Biochemist: The target is glutathione S-transferase, an enzyme that attaches glutathione to reactive compounds, and the binder is a nanobody, numbered sequentially along its chain.

The target sequence is: MQGRDIISLYTFERNNPKHSQVFSGHSLPRHLARTYGLYGKDQREAALLDMVNDGVEDLRLKYIQLIYQNYESGKAAYVEALPGQLRPFENLLSKNHGGKAFIVGDHISFADYNLVELMRNHLVLAAGCLASCPLLAAYVERVSARPHLRTYLESAAHCDRPINGNGKQ

The starting nanobody is: QVQLVESGGGLVQAGGSLRLSCAASGFTVSGRYMAWYRQAPGKEREWVAAIVGDLDITKYADSVKGRFTISRDNAKNTVYLQMNSLKPEDTAVYYCYVLLVRVYWGQGTQVTVSA

Predicted complex (target, then binder):
């Protein structure tokens, strides 16, 4: 298994109820990213990737709060707020080769896999949520279409598992 | 080219039943996350039911649990929504949905439940 396959697996596996307790700390994906060259080309890109990934995790915490704490009463307001929550990622893409590259730099990183996984979960939550973020929408499609990731996304190992432990999505 | 085509909608009295079909082309429905959404006039499109995985794990919105059943026929590459005990509040356009590398929608089929 190549390193990018390992990072994709860990990124998409951490929402698995069986694995989420094991991977909740997030330090393992970054260690793997350093090992497999998924952490930018230099220290400046690595710092930017850390900042971007912190932003991804900030949104993930809000998503988790919705799913586990107030799904029925909070979903409409959460979905209405999504365009504003997603715009920083749209803006970051627009500043990097017009959104045709990756979230930082010219090579895929752990933060791209983390962001794409979160966006795909949001597309299940609210199928139209990327309509006002065309660069982000194209980016999610482009990354999802990478051969090894596409194979995983289409596999039973991915498809047979619930997105969230309580079955809400 | 990915395409989803819904059929089976119509007018039915409250308490009645309908079966919706979503014929898929351009991909294989087996194992995929597929869902039905519906949109009532003046409301946002809402999730109704989903089926996923090789074990056909099914999930339902609380408003339809016990009344609706999602299923699929892999040989016909088709997903179904059996709707029983229909209520006027089930009146909506029903859309088939798949998430592959991107979201794809069908054109929708109208379901109207009269009191």
């Amino acid at each position: 298994m190549q390193g990018r396959d390992i990072i994709s697996l860990y990124t998409f596996e951490r929402n698995n109820p069986k694995h989420s307790q094991v991977f909740s700390g997030h330090s393992l994906p970054r260690h793997l990213a350093r090992t497999y060259g998924l952490y930018g080309k230099d220290q400046r890109e690595a710092a930017l990737l850390d900042m971007v990934n912190d932003g991804v995790e900030d949104l993930r915490l809000k998503y988790i709060q919705l799913i586990y704490q107030n799904y029925e009463s909070g979903k409409a307001a959460y979905v209405e707020a999504l365009p504003g929550q997603l715009r920083p990622f749209e803006n970051l893409l627009s500043k990097n080769h017009g959104g045709k590259a990756f979230i930082v730099g010219d090579h895929i990183s752990f933060a791209d896999y983390n962001l794409v996984e979160l966006m795909r979960n949001h597309l299940v939550l609210a199928a139209g949520c990327l309509a006002s973020c065309p660069l982000l929408a194209a980016y999610v499609e482009r990354v999802s279409a990478r051969p090894h990731l596409r194979t995983y996304l289409e596999s039973a190992a991915h498809c047979d598992r619930p997105i969230n432990g309580n079955g809400k999505q | 080219q990915v395409q989803l085509v819904e059929s089976g909608g119509g007018l039915v009295q409250a308490g009645g039943s309908l079966r919706l079909s979503c014929a898929a082309s351009g991909f294989t429905v087996s194992g995929r996350y597929m869902a039905w959404y519906r949109q009532a006039p003046g409301k946002e499109r809402e999730w109704v039911a989903a089926i996923v995985g090789d074990l056909d794990i099914t999930k339902y919105a609380d408003s339809v649990k016990g009344r609706f059943t999602i299923s699929r026929d892999n040989a016909k590459n088709t997903v179904y929504l059996q709707m029983n005990s229909l209520k006027p509040e089930d009146t909506a356009v029903y859309y088939c949905y798949v998430l592959l590398v991107r979201v794809y929608w069908g054109q929708g089929t109208q379901v109207t439940v009269s009191a």

Where does it sit?

Structural biologist: Across several helices and loops, where the target offers a hydrophobic patch at Leu123, Val124 and Ala127, and charged residues including Arg120, Glu141, Glu154 and Asp160. All structures, and all verdicts on binding, are computed rather than measured. Each mutant is built on and compared with the best design so far, the incumbent.

Biochemist: Does changing the binder's Gly31 to Asp leave binding increased, decreased or unchanged?

Structural biologist: Decreased, by prediction. Gly31, in CDR1, grazes the target's Cys159, and the mutant has no reliable pose. An acid may be unwelcome near the target's Glu154.

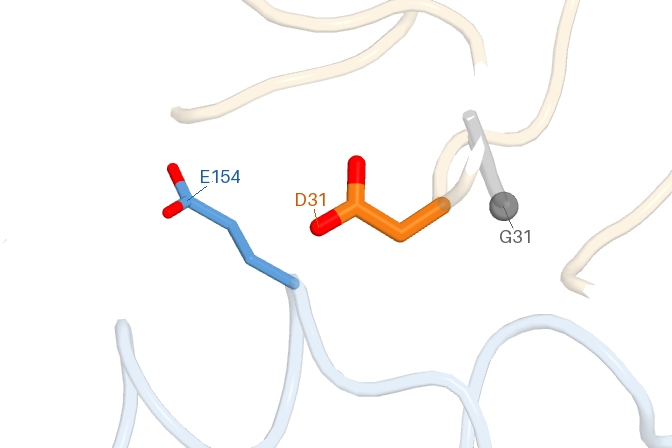
Gly31 to Asp near target Glu154, with the old residue gray, the new orange and the target blue. Throughout, dashed lines are the polar contacts of just the one model drawn; the text goes by what most predictions agree on, which may be fewer bonds.

Biochemist: Should the combination of Arg32 to Leu, Tyr33 to Arg and Leu99 to Ala be avoided?

Structural biologist: Yes, predicted binding drops. In the incumbent, Arg32 forms a salt bridge with target Glu154, Tyr33 meets target Val124 and Gln169, and Leu99 rests on target Arg120 and Leu123. The mutant's placement is uncertain, and no single edit can be blamed.

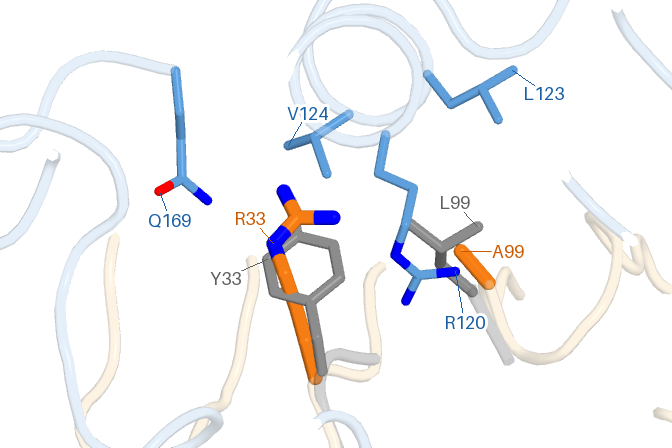
Tyr33 to Arg and Leu99 to Ala, overlaid on the earlier pose, with target Arg120, Leu123, Val124 and Gln169.

Biochemist: Does Gly31 to Lys with Tyr97 to Phe compromise recognition?

Structural biologist: Yes, modelled recognition suffers. Tyr97, in CDR3, lies against the target's Ala127 and hydrogen-bonds to its Leu123 backbone. Phe lacks the hydroxyl for that bond, but there is no dependable pose, and the lysine could equally be responsible.

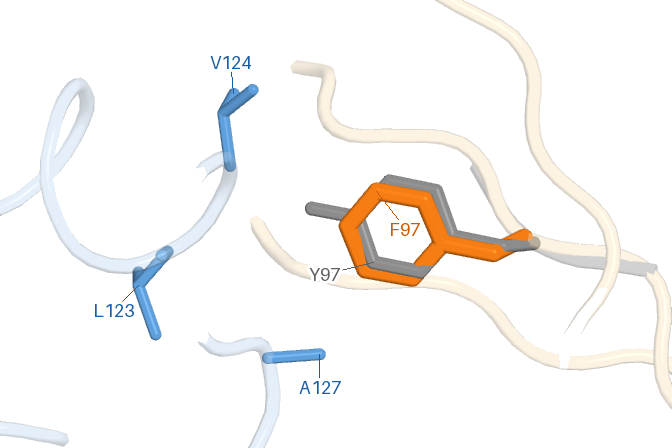
Tyr97 to Phe beside target Leu123, Val124 and Ala127.

Biochemist: How does Ser30 to Asp with Val52 to Ile stack up against the incumbent?

Structural biologist: Behind it in predicted binding. Ser30 has no lasting contact, while Val52, in CDR2, leans on target Cys159. Added charge or added bulk might hurt, but the mutant cannot be placed with confidence.

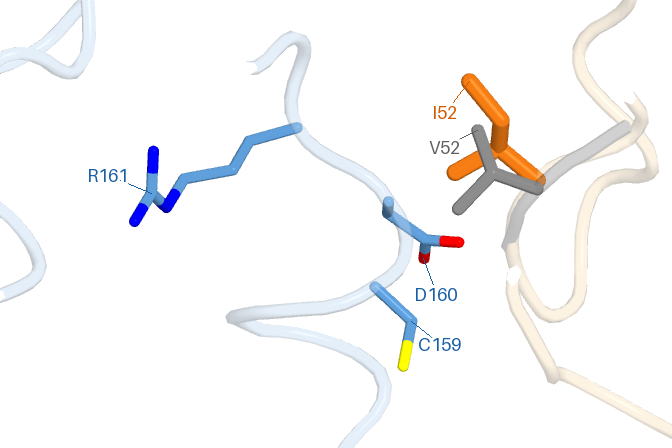
Val52 to Ile beside target Cys159, Asp160 and Arg161.

Biochemist: How would you classify the effect of Gly53 to His?

Structural biologist: As a computed decrease in binding. Gly53 skims the target's Cys159 and Asp160. A ring may crowd that spot or reshape CDR2, though no trustworthy pose confirms either.

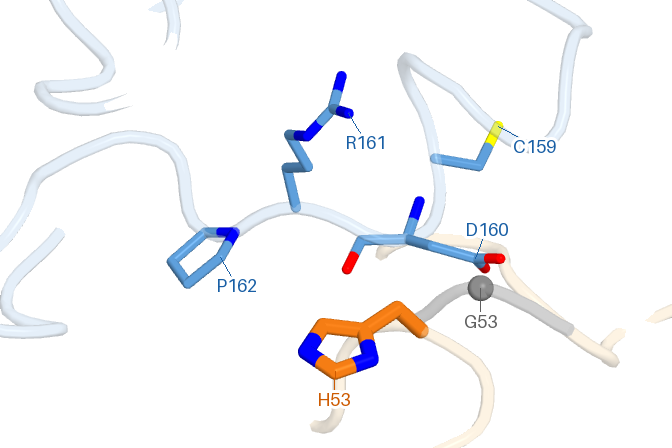
Gly53 to His near target Cys159, Asp160, Arg161 and Pro162.

Biochemist: Should Arg32 to Tyr be avoided?

Structural biologist: Yes, binding is expected to fall. Tyrosine cannot replace arginine's salt bridge to target Glu154. That is a plausible cause, although the mutant's pose is unresolved.

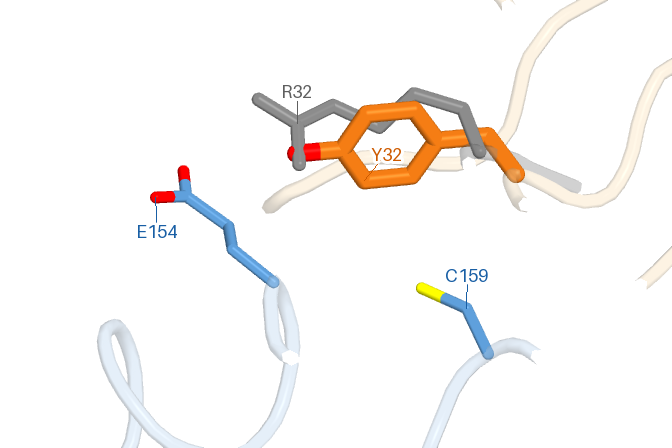
Arg32 to Tyr with target Glu154 and Cys159.

Biochemist: Does Leu99 to Tyr compromise recognition?

Structural biologist: Yes, according to the prediction. Leu99 nestles against the target helix bearing Arg120 and Leu123. The mutant finds no convincing placement, perhaps because a larger, more polar side chain fits there poorly.

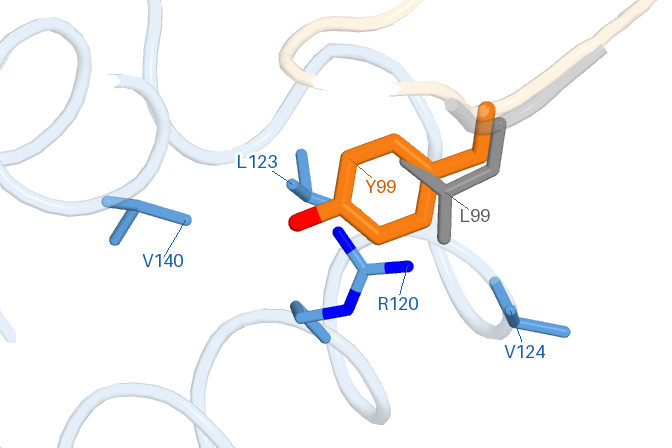
Leu99 to Tyr, overlaid on the earlier pose, with target Arg120, Leu123, Val124 and Val140.

Biochemist: Where does Ile57 to His with Tyr97 to Gln stand against the incumbent?

Structural biologist: Behind it on computed binding, so the starting design stays. Ile57 only brushes target Asp160, whereas Tyr97 engages target Leu123 and Ala127. The new contacts are uncertain, and the two effects cannot be separated.

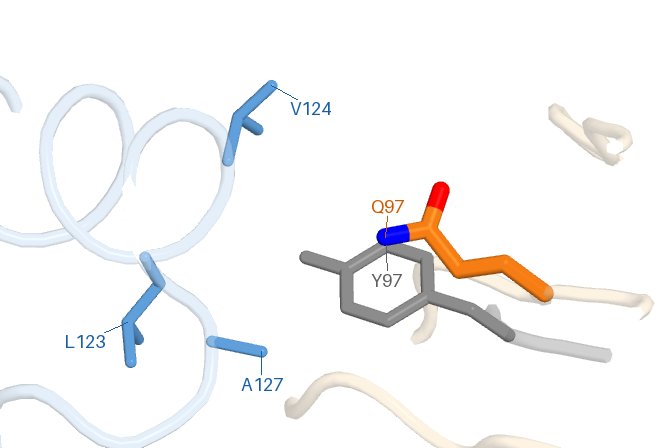
Tyr97 to Gln beside target Leu123, Val124 and Ala127.

Biochemist: Classify Asp54 to Arg with Lys59 to Arg: increased, decreased or unchanged?

Structural biologist: Predicted binding is increased, and this mutant becomes the incumbent. Asp54 holds a negative charge close to the target's Asp160. Arg54 keeps the backbone hydrogen bond to that residue, adds a salt bridge, and lies along both it and target Ala156. Position 59 makes only glancing contact around target Gly167 either way. Turning repulsion into attraction is the likelier explanation, though neither edit appears alone.

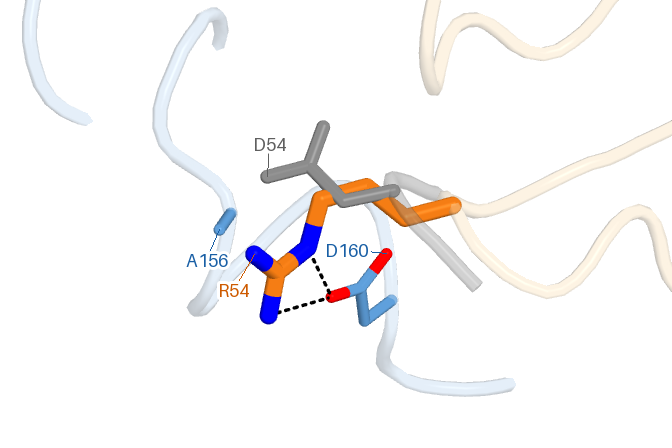
Asp54 to Arg with target Ala156 and Asp160.

Biochemist: Should Arg32 to Lys with Arg102 to Asn be avoided?

Structural biologist: Yes, modelled binding drops sharply. The incumbent's Arg32 and Arg102 form salt bridges with target Glu154 and Glu141, respectively. Lysine has less reach and asparagine no charge, so both links may suffer, but no reliable pose emerges.

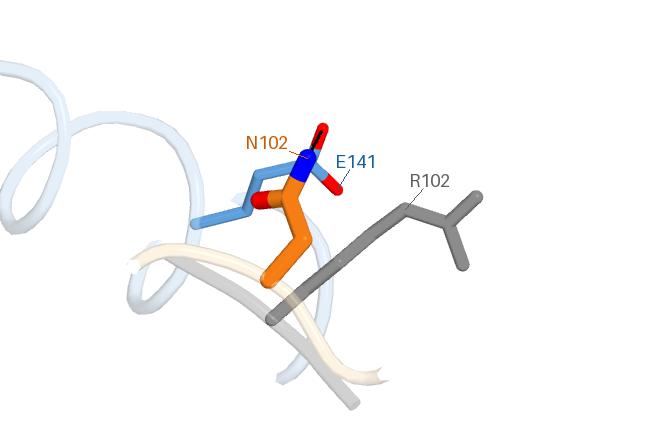
Arg102 to Asn beside target Glu141.

Biochemist: Does Leu99 to Ile compromise recognition?

Structural biologist: Yes, predicted recognition weakens. Both isomers touch target Arg120 and Leu123, so the contacts don't explain it. Branching nearer the backbone may suit this position less well.

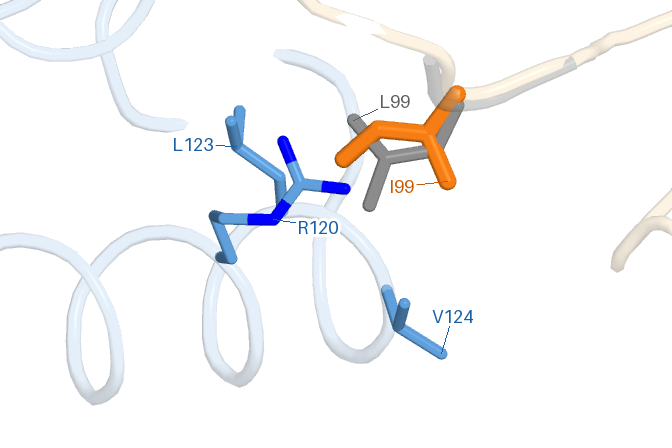
Leu99 to Ile with target Arg120, Leu123 and Val124.

Biochemist: How does Gly31 to Leu with Tyr33 to Asp compare with the incumbent?

Structural biologist: Far behind it in expected binding, with no credible pose. Leucine adds bulk near target Cys159, while aspartate puts a charge where a ring covers the target's hydrophobic Val124. Either could contribute.

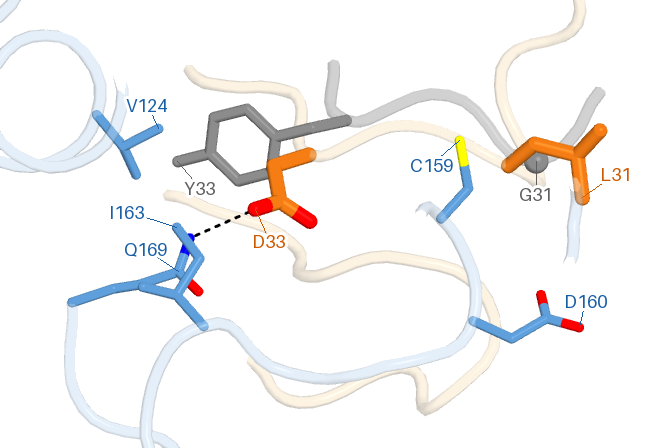
Tyr33 to Asp and Gly31 to Leu with target Val124, Cys159, Asp160, Ile163 and Gln169.

Biochemist: How do you classify Leu100 to Glu?

Structural biologist: Computed binding is essentially unchanged, and the incumbent keeps leucine. The backbone hydrogen bond to target Arg120 survives. Glutamate gains a salt bridge with target Arg150 but also approaches target Glu154, so attraction and repulsion may cancel.

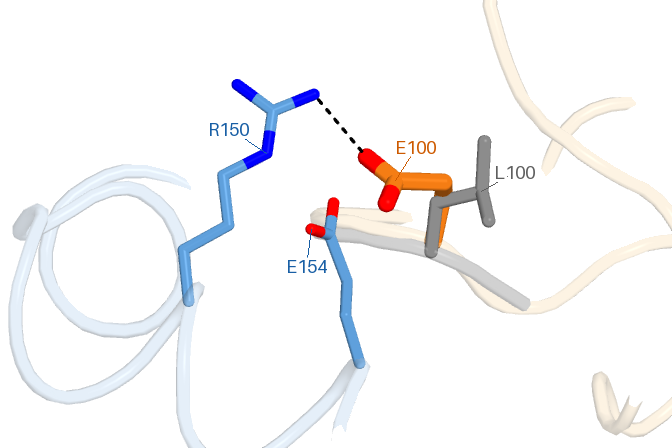
Leu100 to Glu with target Arg150 and Glu154.

Biochemist: Is Val101 to His an edit to avoid?

Structural biologist: Yes, predicted binding falls steeply. Either residue sits against the target's Glu141, Ser144, Ala145 and Arg150, so the contacts alone give no reason. The site may prefer a compact hydrophobic group to a larger polar ring.

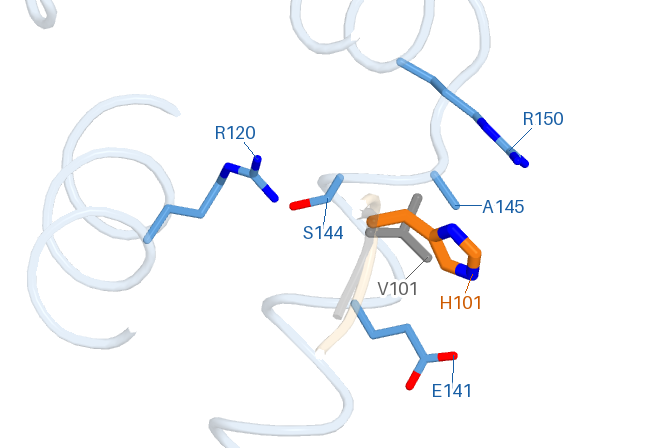
Val101 to His among target Arg120, Glu141, Ser144, Ala145 and Arg150.

Biochemist: Does Gly31 to Val compromise recognition?

Structural biologist: No, modelled recognition improves, and Val31 joins the incumbent. Where glycine hardly reaches target Cys159, valine settles against both it and target Ala156. A small hydrophobic side chain seems to fill a gap that suits aspartate poorly. Lysine and leucine may be too long, but both come with other edits.

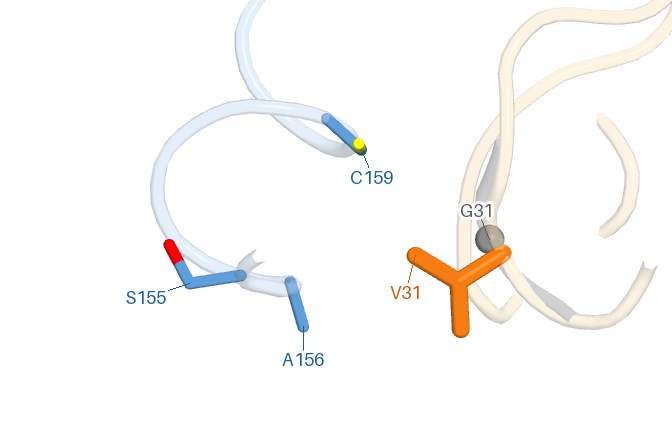
Gly31 to Val with target Ser155, Ala156 and Cys159.

Biochemist: How does the mutant with Ser30 to Glu, Tyr33 to Arg and Leu55 to Gly stack up?

Structural biologist: Ahead on predicted binding, so all three edits carry forward. Arg33 retains the contact with target Val124 and also reaches target Ile163, probably helped by its length. Positions 30 and 55 have no persistent contact before or after. The binder's Arg32 also recovers its salt bridge to target Glu154, missing in the preceding incumbent. The credit belongs to the set, especially since Arg33 also appears in the poorer mutant with Leu32 and Ala99.

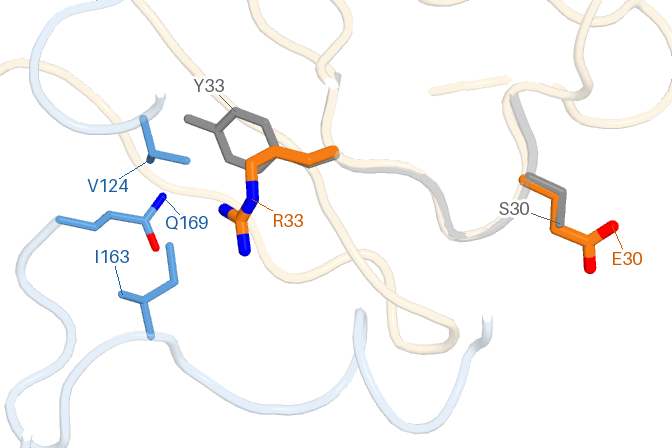
Tyr33 to Arg and Ser30 to Glu with target Val124, Ile163 and Gln169.

Biochemist: Is binding increased, decreased or unchanged by Arg33 to Phe, Arg59 to Lys and Val103 to Pro together?

Structural biologist: Decreased in the prediction, so the incumbent stands. Phe33 touches target Val124 but misses Ile163. Lys59 keeps the hydrogen bond to the target's Gly167 backbone without arginine's packing there, and Pro103, like valine, meets target Leu123. The bridge from Arg32 to target Glu154 disappears too. Any of these losses could matter.

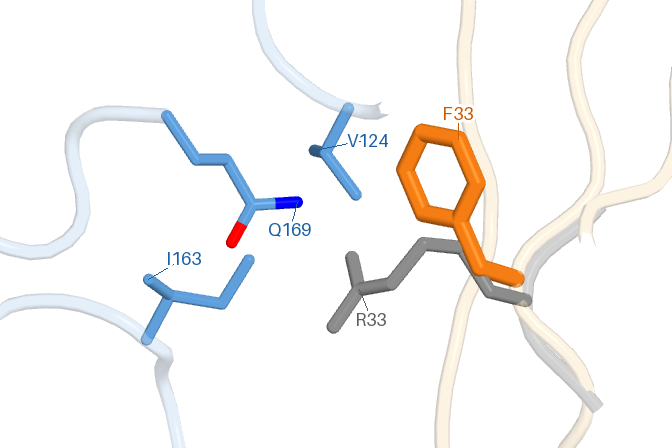
Arg33 to Phe with target Val124, Ile163 and Gln169.

Biochemist: Should Tyr97 to Ile be avoided?

Structural biologist: No, it boosts predicted binding and enters the incumbent. Isoleucine gives up the hydrogen bond to the target's Leu123 backbone and only grazes Ala127, so its own contacts don't explain the gain. However, the binder's Tyr37 now hydrogen-bonds to the backbone of target Ala127, and its Val103 closes onto that residue, although Arg59 loses its packing against target Gly167. Removing the ring may let neighbouring side chains fit better. The earlier Phe97 and Gln97 mutants carry second edits, so they never establish a need for tyrosine.

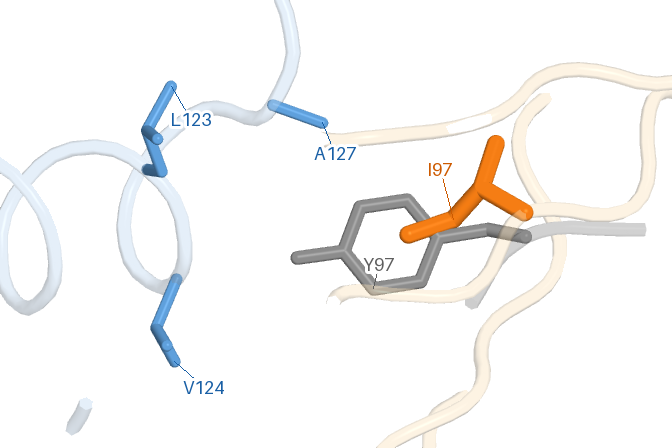
Tyr97 to Ile beside target Leu123, Val124 and Ala127.

Biochemist: Which design is best overall?

Structural biologist: This incumbent, carrying Glu30, Val31, Arg33, Arg54, Gly55, Arg59 and Ile97. Its predicted binding is far better than the starting design's, and its interface is modelled with confidence.

Its sequence is: QVQLVESGGGLVQAGGSLRLSCAASGFTVEVRRMAWYRQAPGKEREWVAAIVGRGDITRYADSVKGRFTISRDNAKNTVYLQMNSLKPEDTAVYYCIVLLVRVYWGQGTQVTVSA

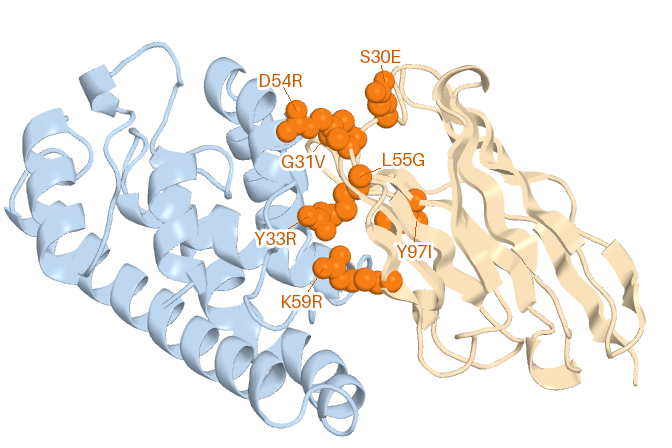
The final complex, with the target pale blue, the binder pale orange and side chains that differ from the start as orange spheres.

Biochemist: What does this target want from a binder?

Structural biologist: The predictions favor arginines facing its acids: binder Arg32 at Glu154, Arg54 at Asp160 and Arg102 at Glu141. They also favor modestly sized hydrophobic side chains, with Val31 and Val52 on target Cys159, Leu99 and Val103 on target Leu123, and Val101 by target Ala145.

Around target Ala127, the preferred arrangement has the framework's Tyr37 and Trp105 making contact, with isoleucine at binder position 97. Long side chains complete the interface, Arg33 reaching target Val124 and Ile163, and Arg59 hydrogen-bonding to target Gly167 and Gln169, though neither benefit is isolated. Binder position 100 bonds through its backbone and accepts leucine or glutamate.

The predictions argue against aspartate at binder position 31, replacing the salt-bridging arginines, and introducing rings at 53, 99 or 101. At 99, they disfavor even the small change from leucine to isoleucine.